Mutating a nanobody against an actinomycete cyclase

The target was a cyclase from Actinomycetes, possibly a single domain of it: MIIARMAPADEHEVAAIFGSYDQTSMPHEIGVRSRSLFRFHELYVHLIEFDRPGPEAMKIAQSLPDFRRISEELRPYITAYDPNWQSPRDAMAQRFYHWTAAPEGVARPQAGGRR

The starting binder was a nanobody (VHH) of 126 residues: QVQLVESGGGLVQPGGSLRLSCAASGFDPSESVDSAMGWFRQAPGQGLEAVAAIYFFFPFTYYADSVKGRFTISRDNSKNTLYLQMNSLRAEDTAVYYCAATRDGEVWTPESYDYWGQGTLVTVSS

Modelled complex:
Amino acid sequence: MIIARMAPADEHEVAAIFGSYDQTSMPHEIGVRSRSLFRFHELYVHLIEFDRPGPEAMKIAQSLPDFRRISEELRPYITAYDPNWQSPRDAMAQRFYHWTAAPEGVARPQAGGRR
Amino acid sequence: QVQLVESGGGLVQPGGSLRLSCAASGFDPSESVDSAMGWFRQAPGQGLEAVAAIYFFFPFTYYADSVKGRFTISRDNSKNTLYLQMNSLRAEDTAVYYCAATRDGEVWTPESYDYWGQGTLVTVSS
């Protein structure tokens, strides 16, 4: 999950940039399972899920010409949230709690219930 | 063999503008997602100061507080060239400006940059 700054007026331009690349084969080549963009005032949140570990997905992405172009096109709209950030890693939110519910209504087979 | 060659320095009046260029050859940013390029400067009798930096694979740009709103870093991928547009120049901006590149650096840490140009002199004077 990436945290950054974006003016509210720019959300449609940013969505259009991602939309144009998400219509190509590139998300599939990288292994992007889903992408969601959220805005709260000037706070930009990018939630991206991969079908593989993130470092492996990024290694594929950095070899693709269109991936570099996305960064160039986003550059007028997306800025660091904290001016003291010195690395892209500083924009990544850290997960400090995780819980998953079991699927509702899933019954476990009972011993002796089948013959 | 990476080479960085700066150009565009010179003498300019206060309030004027200059655009610095850095032609890069042999630097392949695709070897690391953390690849970045930046501008540093050194005024006479002063230490090295980070001015601006740009990453290849993230939309983030970074500026020293002393240059925010006046300087713009940019890159032309087709020419493999880094730029620094300097507007509203002040006498305090007088320095030798260096282009630098890194694959894994923190952008404000000069020791993290593996490749350096020879520098171009900018003099802001009446």
């Amino acid at each position: 999950m990436i945290i950054a700054r974006m003016a509210p007026a720019d959300e449609h331009e940013v969505a259009a940039i991602f939309g144009s690349y998400d219509q190509t084969s590139m998300p599939h080549e990288i292994g992007v399972r889903s992408r969601s963009l959220f805005r709260f005032h000037e706070l930009y949140v990018h939630l991206i899920e991969f079908d593989r570990p993130g470092p492996e997905a990024m290694k594929i992405a950095q070899s693709l010409p269109d991936f570099r172009r996305i960064s160039e096109e986003l550059r007028p709209y997306i800025t660091a949230y904290d001016p003291n950030w010195q690395s892209p890693r500083d924009a990544m939110a850290q997960r400090f709690y995780h819980w998953t519910a079991a699927p509702e209504g899933v019954a476990r087979p009972q011993a002796g219930g089948r013959r | 063999q990476v080479q960085l060659v700066e150009s565009g320095g010179g003498l300019v009046q206060p309030g004027g503008s200059l655009r610095l260029s850095c032609a890069a050859s042999g630097f392949d940013p695709s070897e690391s997602v953390d690849s970045a390029m930046g501008w540093f400067r050194q005024a006479p009798g002063q230490g090295l100061e980070a001015v601006a930096a740009i990453y290849f694979f993230f939309p983030f740009t970074y500026y020293a507080d002393s240059v925010k709103g006046r300087f713009t870093i940019s890159r032309d991928n087709s020419k493999n060239t880094l730029y620094l547009q300097m507007n509203s120049l002040r006498a305090e901006d007088t320095a030798v400006y260096y282009c630098a590149a890194t694959r894994d650096g923190e952008v404000w840490t000069p020791e993290s940059y593996d490749y350096w140009g020879q520098g171009t002199l900018v003099t802001v004077s009446s």

The site on the target combined a helical stretch from M58 to R75, a loop from I78 to S87, further helical residues at P88, R89 and A91, and the strand residues I2 and A4. Numbering ran sequentially along each chain, without an antibody scheme, and every mutation was in the binder. All structures and binding outcomes here were computed, not measured in a laboratory.

Round 1 made S32Q in CDR1, the first binding loop. The template, meaning the best design so far, was the starting nanobody, which had no reliable pose from which to read contacts. The predicted outcome was a decline in binding. The variant could not be placed either, leaving the cause unknown.

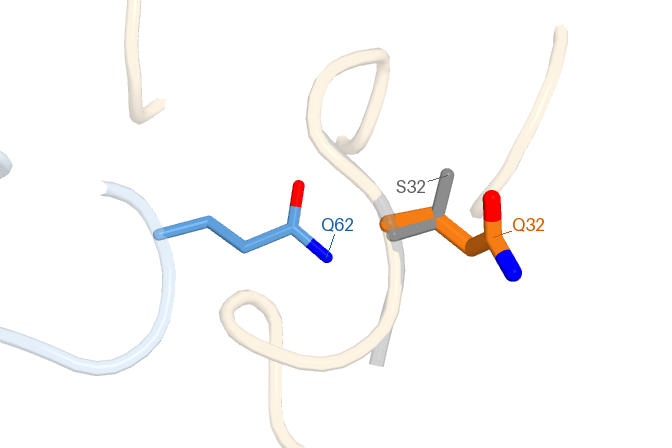
S32Q is shown with target Q62, with the old side chain gray, the new one orange and the target blue. Only one of the repeated predictions is pictured each time, with dashes for its possible hydrogen bonds; only those that persist from model to model count as bonds in the text.

Round 2 tried V33H at the next position, whose contacts were equally uncertain. The variant was modelled as a worse binder than the template. It also lacked a dependable pose, so no contact could explain the result.

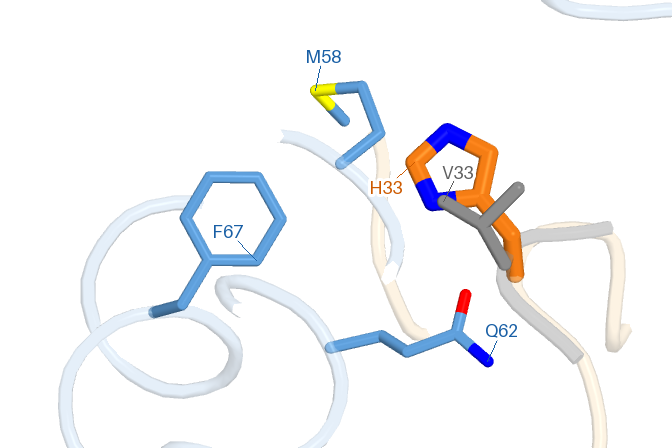
V33H is shown with target M58, Q62 and F67.

Round 3 introduced Y55L/F57H, replacing two CDR2 aromatics that had no established partners. Incorporating the pair was predicted to boost affinity greatly, and it became the template. A well-defined pose emerged. Binder L55 rested on target P88 and hydrogen-bonded through its backbone to target R75. Binder H57 lay against target Q62, F67 and R68, with its backbone bonded to target S71. Smaller side chains may have let the loop settle, but neither mutation was tested alone.

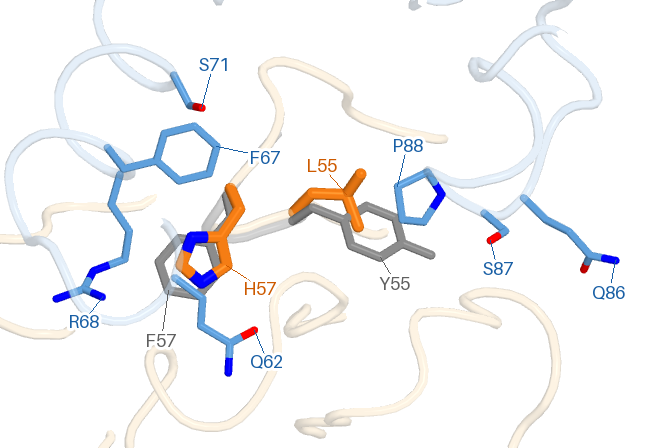
Y55L/F57H is shown with target Q62, F67, R68, S71, Q86, S87 and P88.

Round 4 made E31K, reversing the charge of a CDR1 residue whose backbone bonded to target Q62. The computed outcome was essentially no change, and the template stayed. The lysine only grazed Q62. Binder L55, F60 and V107 gained contact with target W85, while binder V33 left target M58 and binder D104 and E106 lost target R89. These shifts may have offset one another.

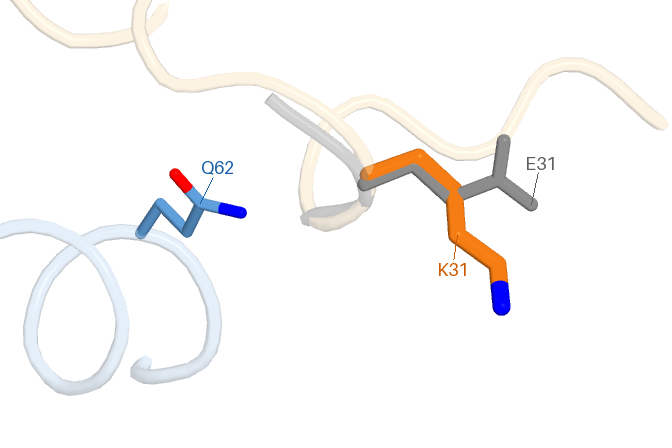
E31K is shown with target Q62.

Round 5 tested P59M in CDR2, where the proline nestled against target L74 and I78. The variant was predicted to bind far worse than the template, and its pose became uncertain. Methionine is also hydrophobic, so the likely loss was proline's compact shape or its restraint on the backbone.

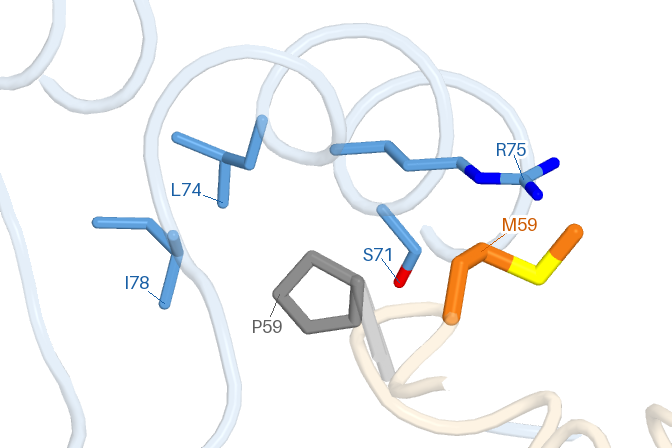
P59M is shown with target S71, L74, R75 and I78.

Round 6 tried I54W, enlarging a CDR2 residue that leaned on target R75. The mutation was expected to leave affinity about the same and was not kept. Tryptophan still touched R75, suggesting room for bulk. Packing on target W85 increased, while contacts with target M58, E72 and R89 were lost.

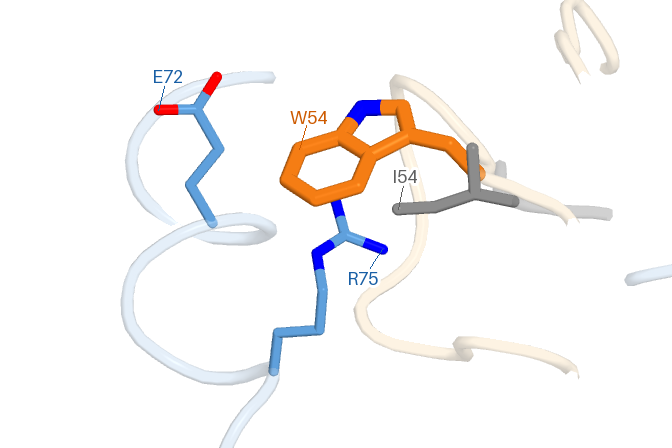
I54W is shown with target E72 and R75.

Round 7 combined I54W/H57N. The isoleucine had touched target R75, and the histidine target Q62, F67, R68 and S71. The predicted outcome was a steep decline, with no trustworthy pose. Because I54W alone had been neutral, H57N was the likelier cause. Asparagine can form hydrogen bonds but probably could not replace the packing of the histidine ring.

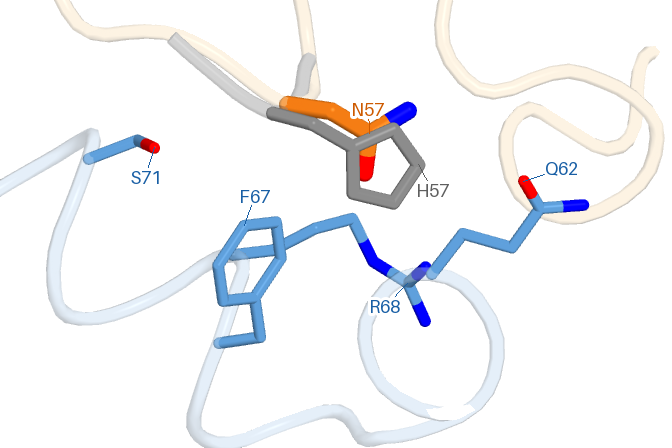
H57N is shown with target Q62, F67, R68 and S71.

Round 8 made P29E in CDR1, where the proline lay against target R68. The variant was modelled as about as good a binder as the template, which was retained. Glutamate kept the packing and added a salt bridge to R68. The cost of stripping water from the charges, or of losing proline's rigidity, may have cancelled the benefit.

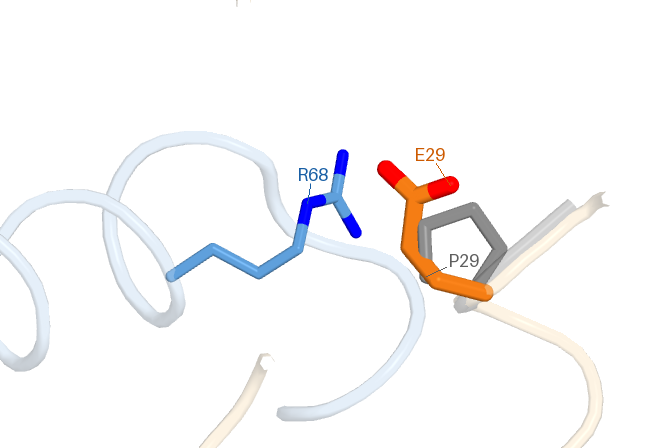
P29E is shown with target R68.

Round 9 introduced L55Q/P59W. The leucine had contacted target R75 and P88, and the proline target L74 and I78. Incorporating both was predicted to reduce affinity sharply, and the binder could no longer be placed reliably. Round 5 suggested that losing the proline might have sufficed, so the effect of L55Q remained unknown.

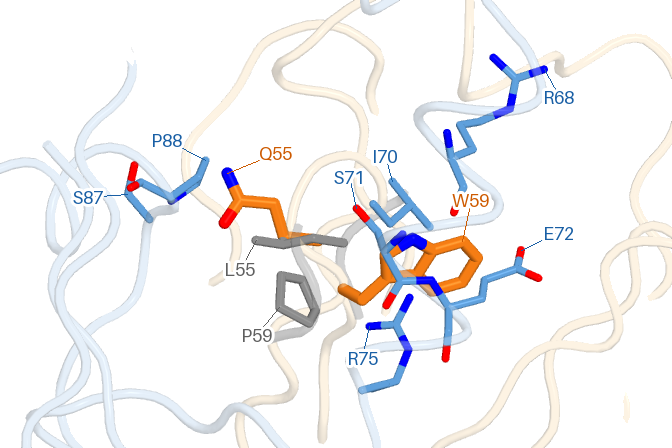
L55Q/P59W is overlaid on the template's pose, with target R68, I70, S71, E72, R75, S87 and P88.

Round 10 made V107E in CDR3. The valine had packed against target Q86, and their backbones had shared a hydrogen bond. The computed outcome was a decline. Glutamate made only glancing contact with Q86, and the bond disappeared. Other contacts shifted both ways, with binder F60 gaining target W85 and binder Y62 losing it, for example. Valine's branched shape may have held the backbone in position for pairing.

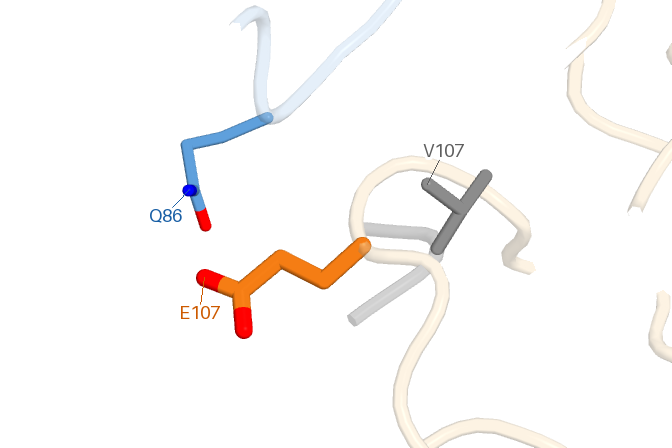
V107E is shown with target Q86.

Round 11 tested S30F in CDR1, where the serine's backbone bonded to target Q62. The variant was predicted to be a much worse binder than the template and had no settled pose. Phenylalanine offers the same backbone groups, so its bulk probably crowded the interface or reshaped the loop.

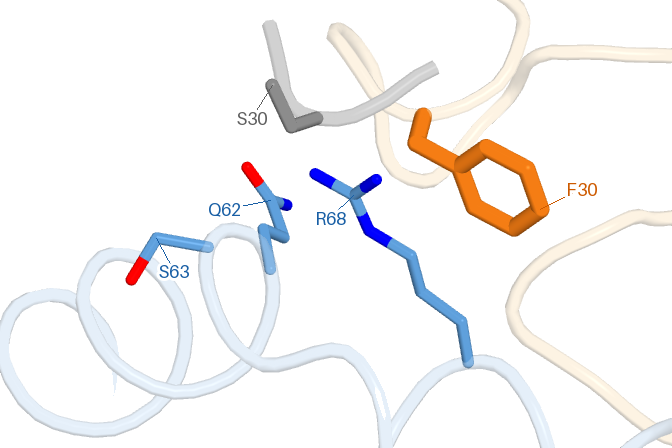
S30F is shown with target Q62, S63 and R68.

Round 12 tried D34L, replacing a CDR1 aspartate that touched target P88 and formed a salt bridge with target R89. The mutation was expected to reduce affinity greatly, and no reliable pose remained. Leucine is broadly similar in shape but nonpolar, which suggested that the charge pairing mattered.

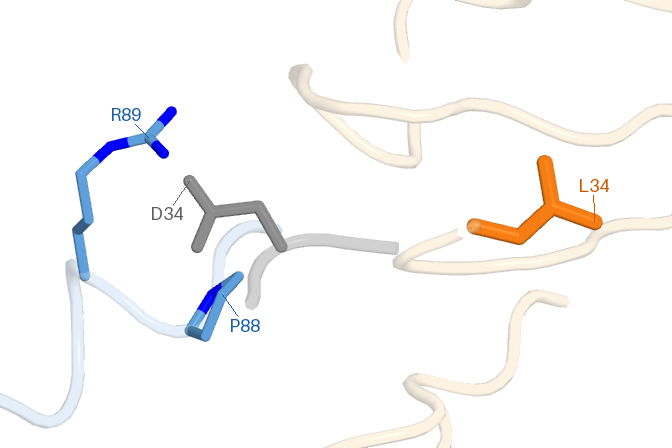
D34L is overlaid on the template's pose, with target P88 and R89.

Round 13 made I54Q, again replacing the isoleucine beside target R75. The predicted outcome was an improvement, and I54Q joined Y55L/F57H in the template. Glutamine still packed against R75. Binder L55, F60 and V107 gained target W85, while binder N77 lost target E72 and binder D104 and E106 lost target R89. Similar shifts had accompanied neutral mutations, so the contacts did not explain the gain. An uncharged polar side chain may simply have suited this charged surface better than isoleucine or tryptophan.

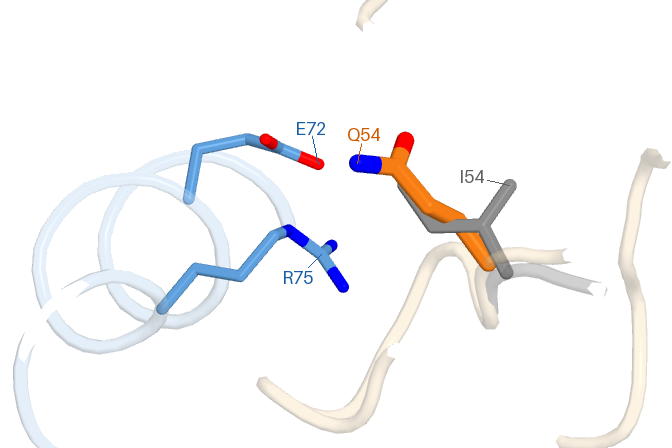
I54Q is shown with target E72 and R75.

Round 14 tested F58L in CDR2. The phenylalanine had rested on target P88, with its backbone bonded to target S71 and R75. The variant was modelled as a far worse binder than the template. Leucine kept P88 and S71 but lost the bond to R75, and binder W108 lost its bond to the backbone of target W85. The ring may have braced the interface beyond its immediate neighbours.

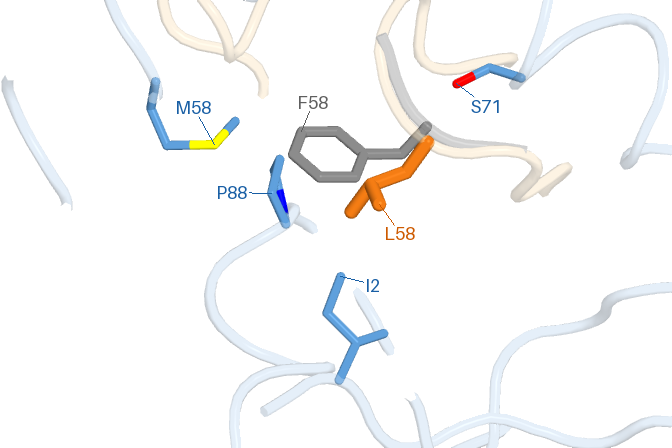
F58L is shown with target I2, M58, S71 and P88.

Round 15 introduced F60E/D104Q. The CDR2 phenylalanine had packed among target A4, T79, A80, W85 and A91, with its backbone bonded to target R75, whereas the CDR3 aspartate had no consistent partner. Incorporating the pair was predicted to reduce affinity severely, leaving the pose undefined. Placing a charge in a largely nonpolar pocket was a plausible cause, although the mutations were not separated.

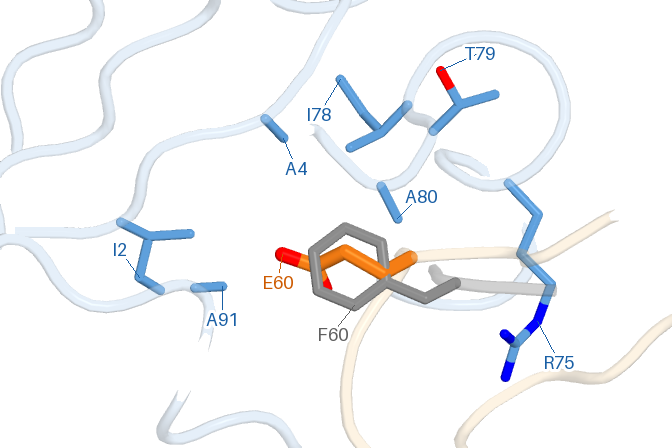
F60E is shown with target I2, A4, R75, I78, T79, A80 and A91.

Round 16 made W108R in CDR3, where the tryptophan bonded to the backbone of target W85 and lay against target Q86. The computed outcome was an improvement, and the mutation was carried into the template. Arginine hydrogen-bonded to the backbones of target N84 and W85, packed against N84 and Q86, and bonded to Q86 through its own backbone. Its reach and hydrogen-bond donors probably suited the exposed carbonyls of this target loop.

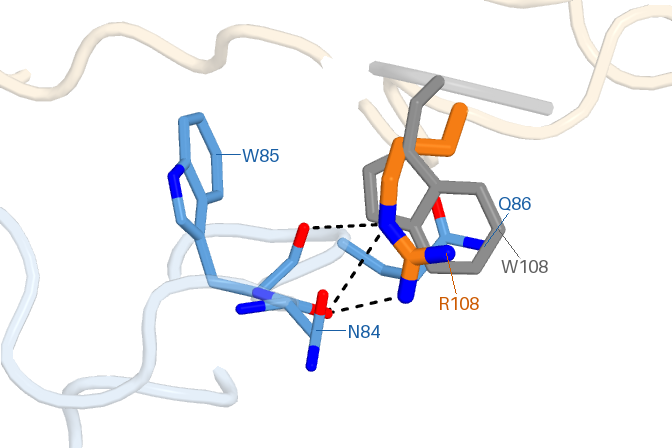
W108R is shown with target N84, W85 and Q86.

Round 17 tried Q54D/R108H. The glutamine had touched target R75, and the arginine target N84, W85 and Q86. The variant was predicted to bind worse than the template. Aspartate formed a salt bridge with target R75 but sat near the negative charge of target E72. Histidine kept the loop hydrogen bonds and added one to Q86, yet no longer packed against N84. Binder P59 also shifted from target R75 to S71. Repulsion, lost packing or both could have been responsible.

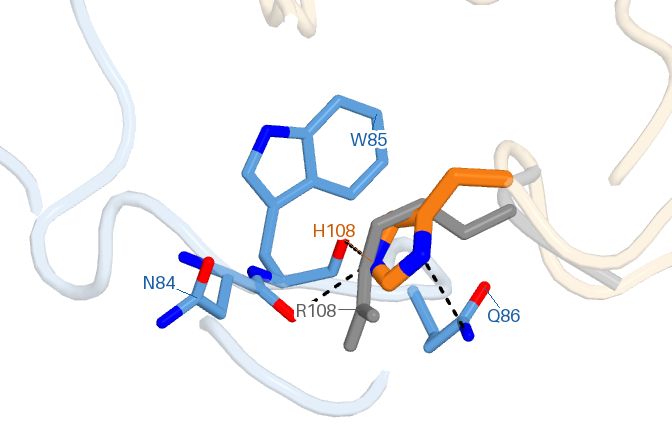
R108H is shown with target N84, W85 and Q86.

The best design overall was Y55L/F57H/I54Q/W108R, which had a confidently modelled interface and was predicted to bind far better than the starting nanobody. Its sequence was: QVQLVESGGGLVQPGGSLRLSCAASGFDPSESVDSAMGWFRQAPGQGLEAVAAQLFHFPFTYYADSVKGRFTISRDNSKNTLYLQMNSLRAEDTAVYYCAATRDGEVRTPESYDYWGQGTLVTVSS

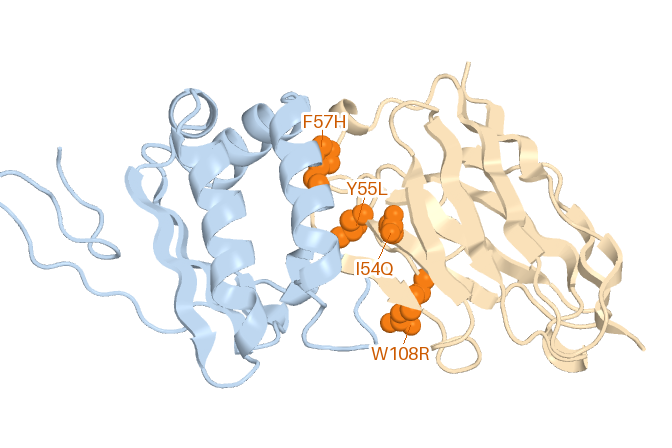
The final complex is shown with the target pale blue, the binder pale orange and the side chains changed from the start as orange spheres.

Taken together, the predictions favored an interface centred on the binder's CDR2. They favored leucine at 55 and histidine at 57 as a pair, an aromatic ring at 58 against target P88, proline at 59 against target L74 and I78, and phenylalanine at 60 in the pocket near target W85, though that position was only changed alongside another. Binder position 54 tolerated bulk but did best with neutral, polar glutamine.

On either side, the predictions favored a small residue at binder position 30 near target Q62, aspartate at 34 opposite target R89, and valine at 107 with arginine at 108 to engage the target backbone from N84 to Q86. They argued against bulk at binder position 30, a nonpolar residue at 34, an acid at 107 and probably at 60, and removal of the rings at 57, 58 or 59. An added salt bridge did not guarantee better predicted binding, and the models appeared to reward close fit and backbone hydrogen bonding more dependably.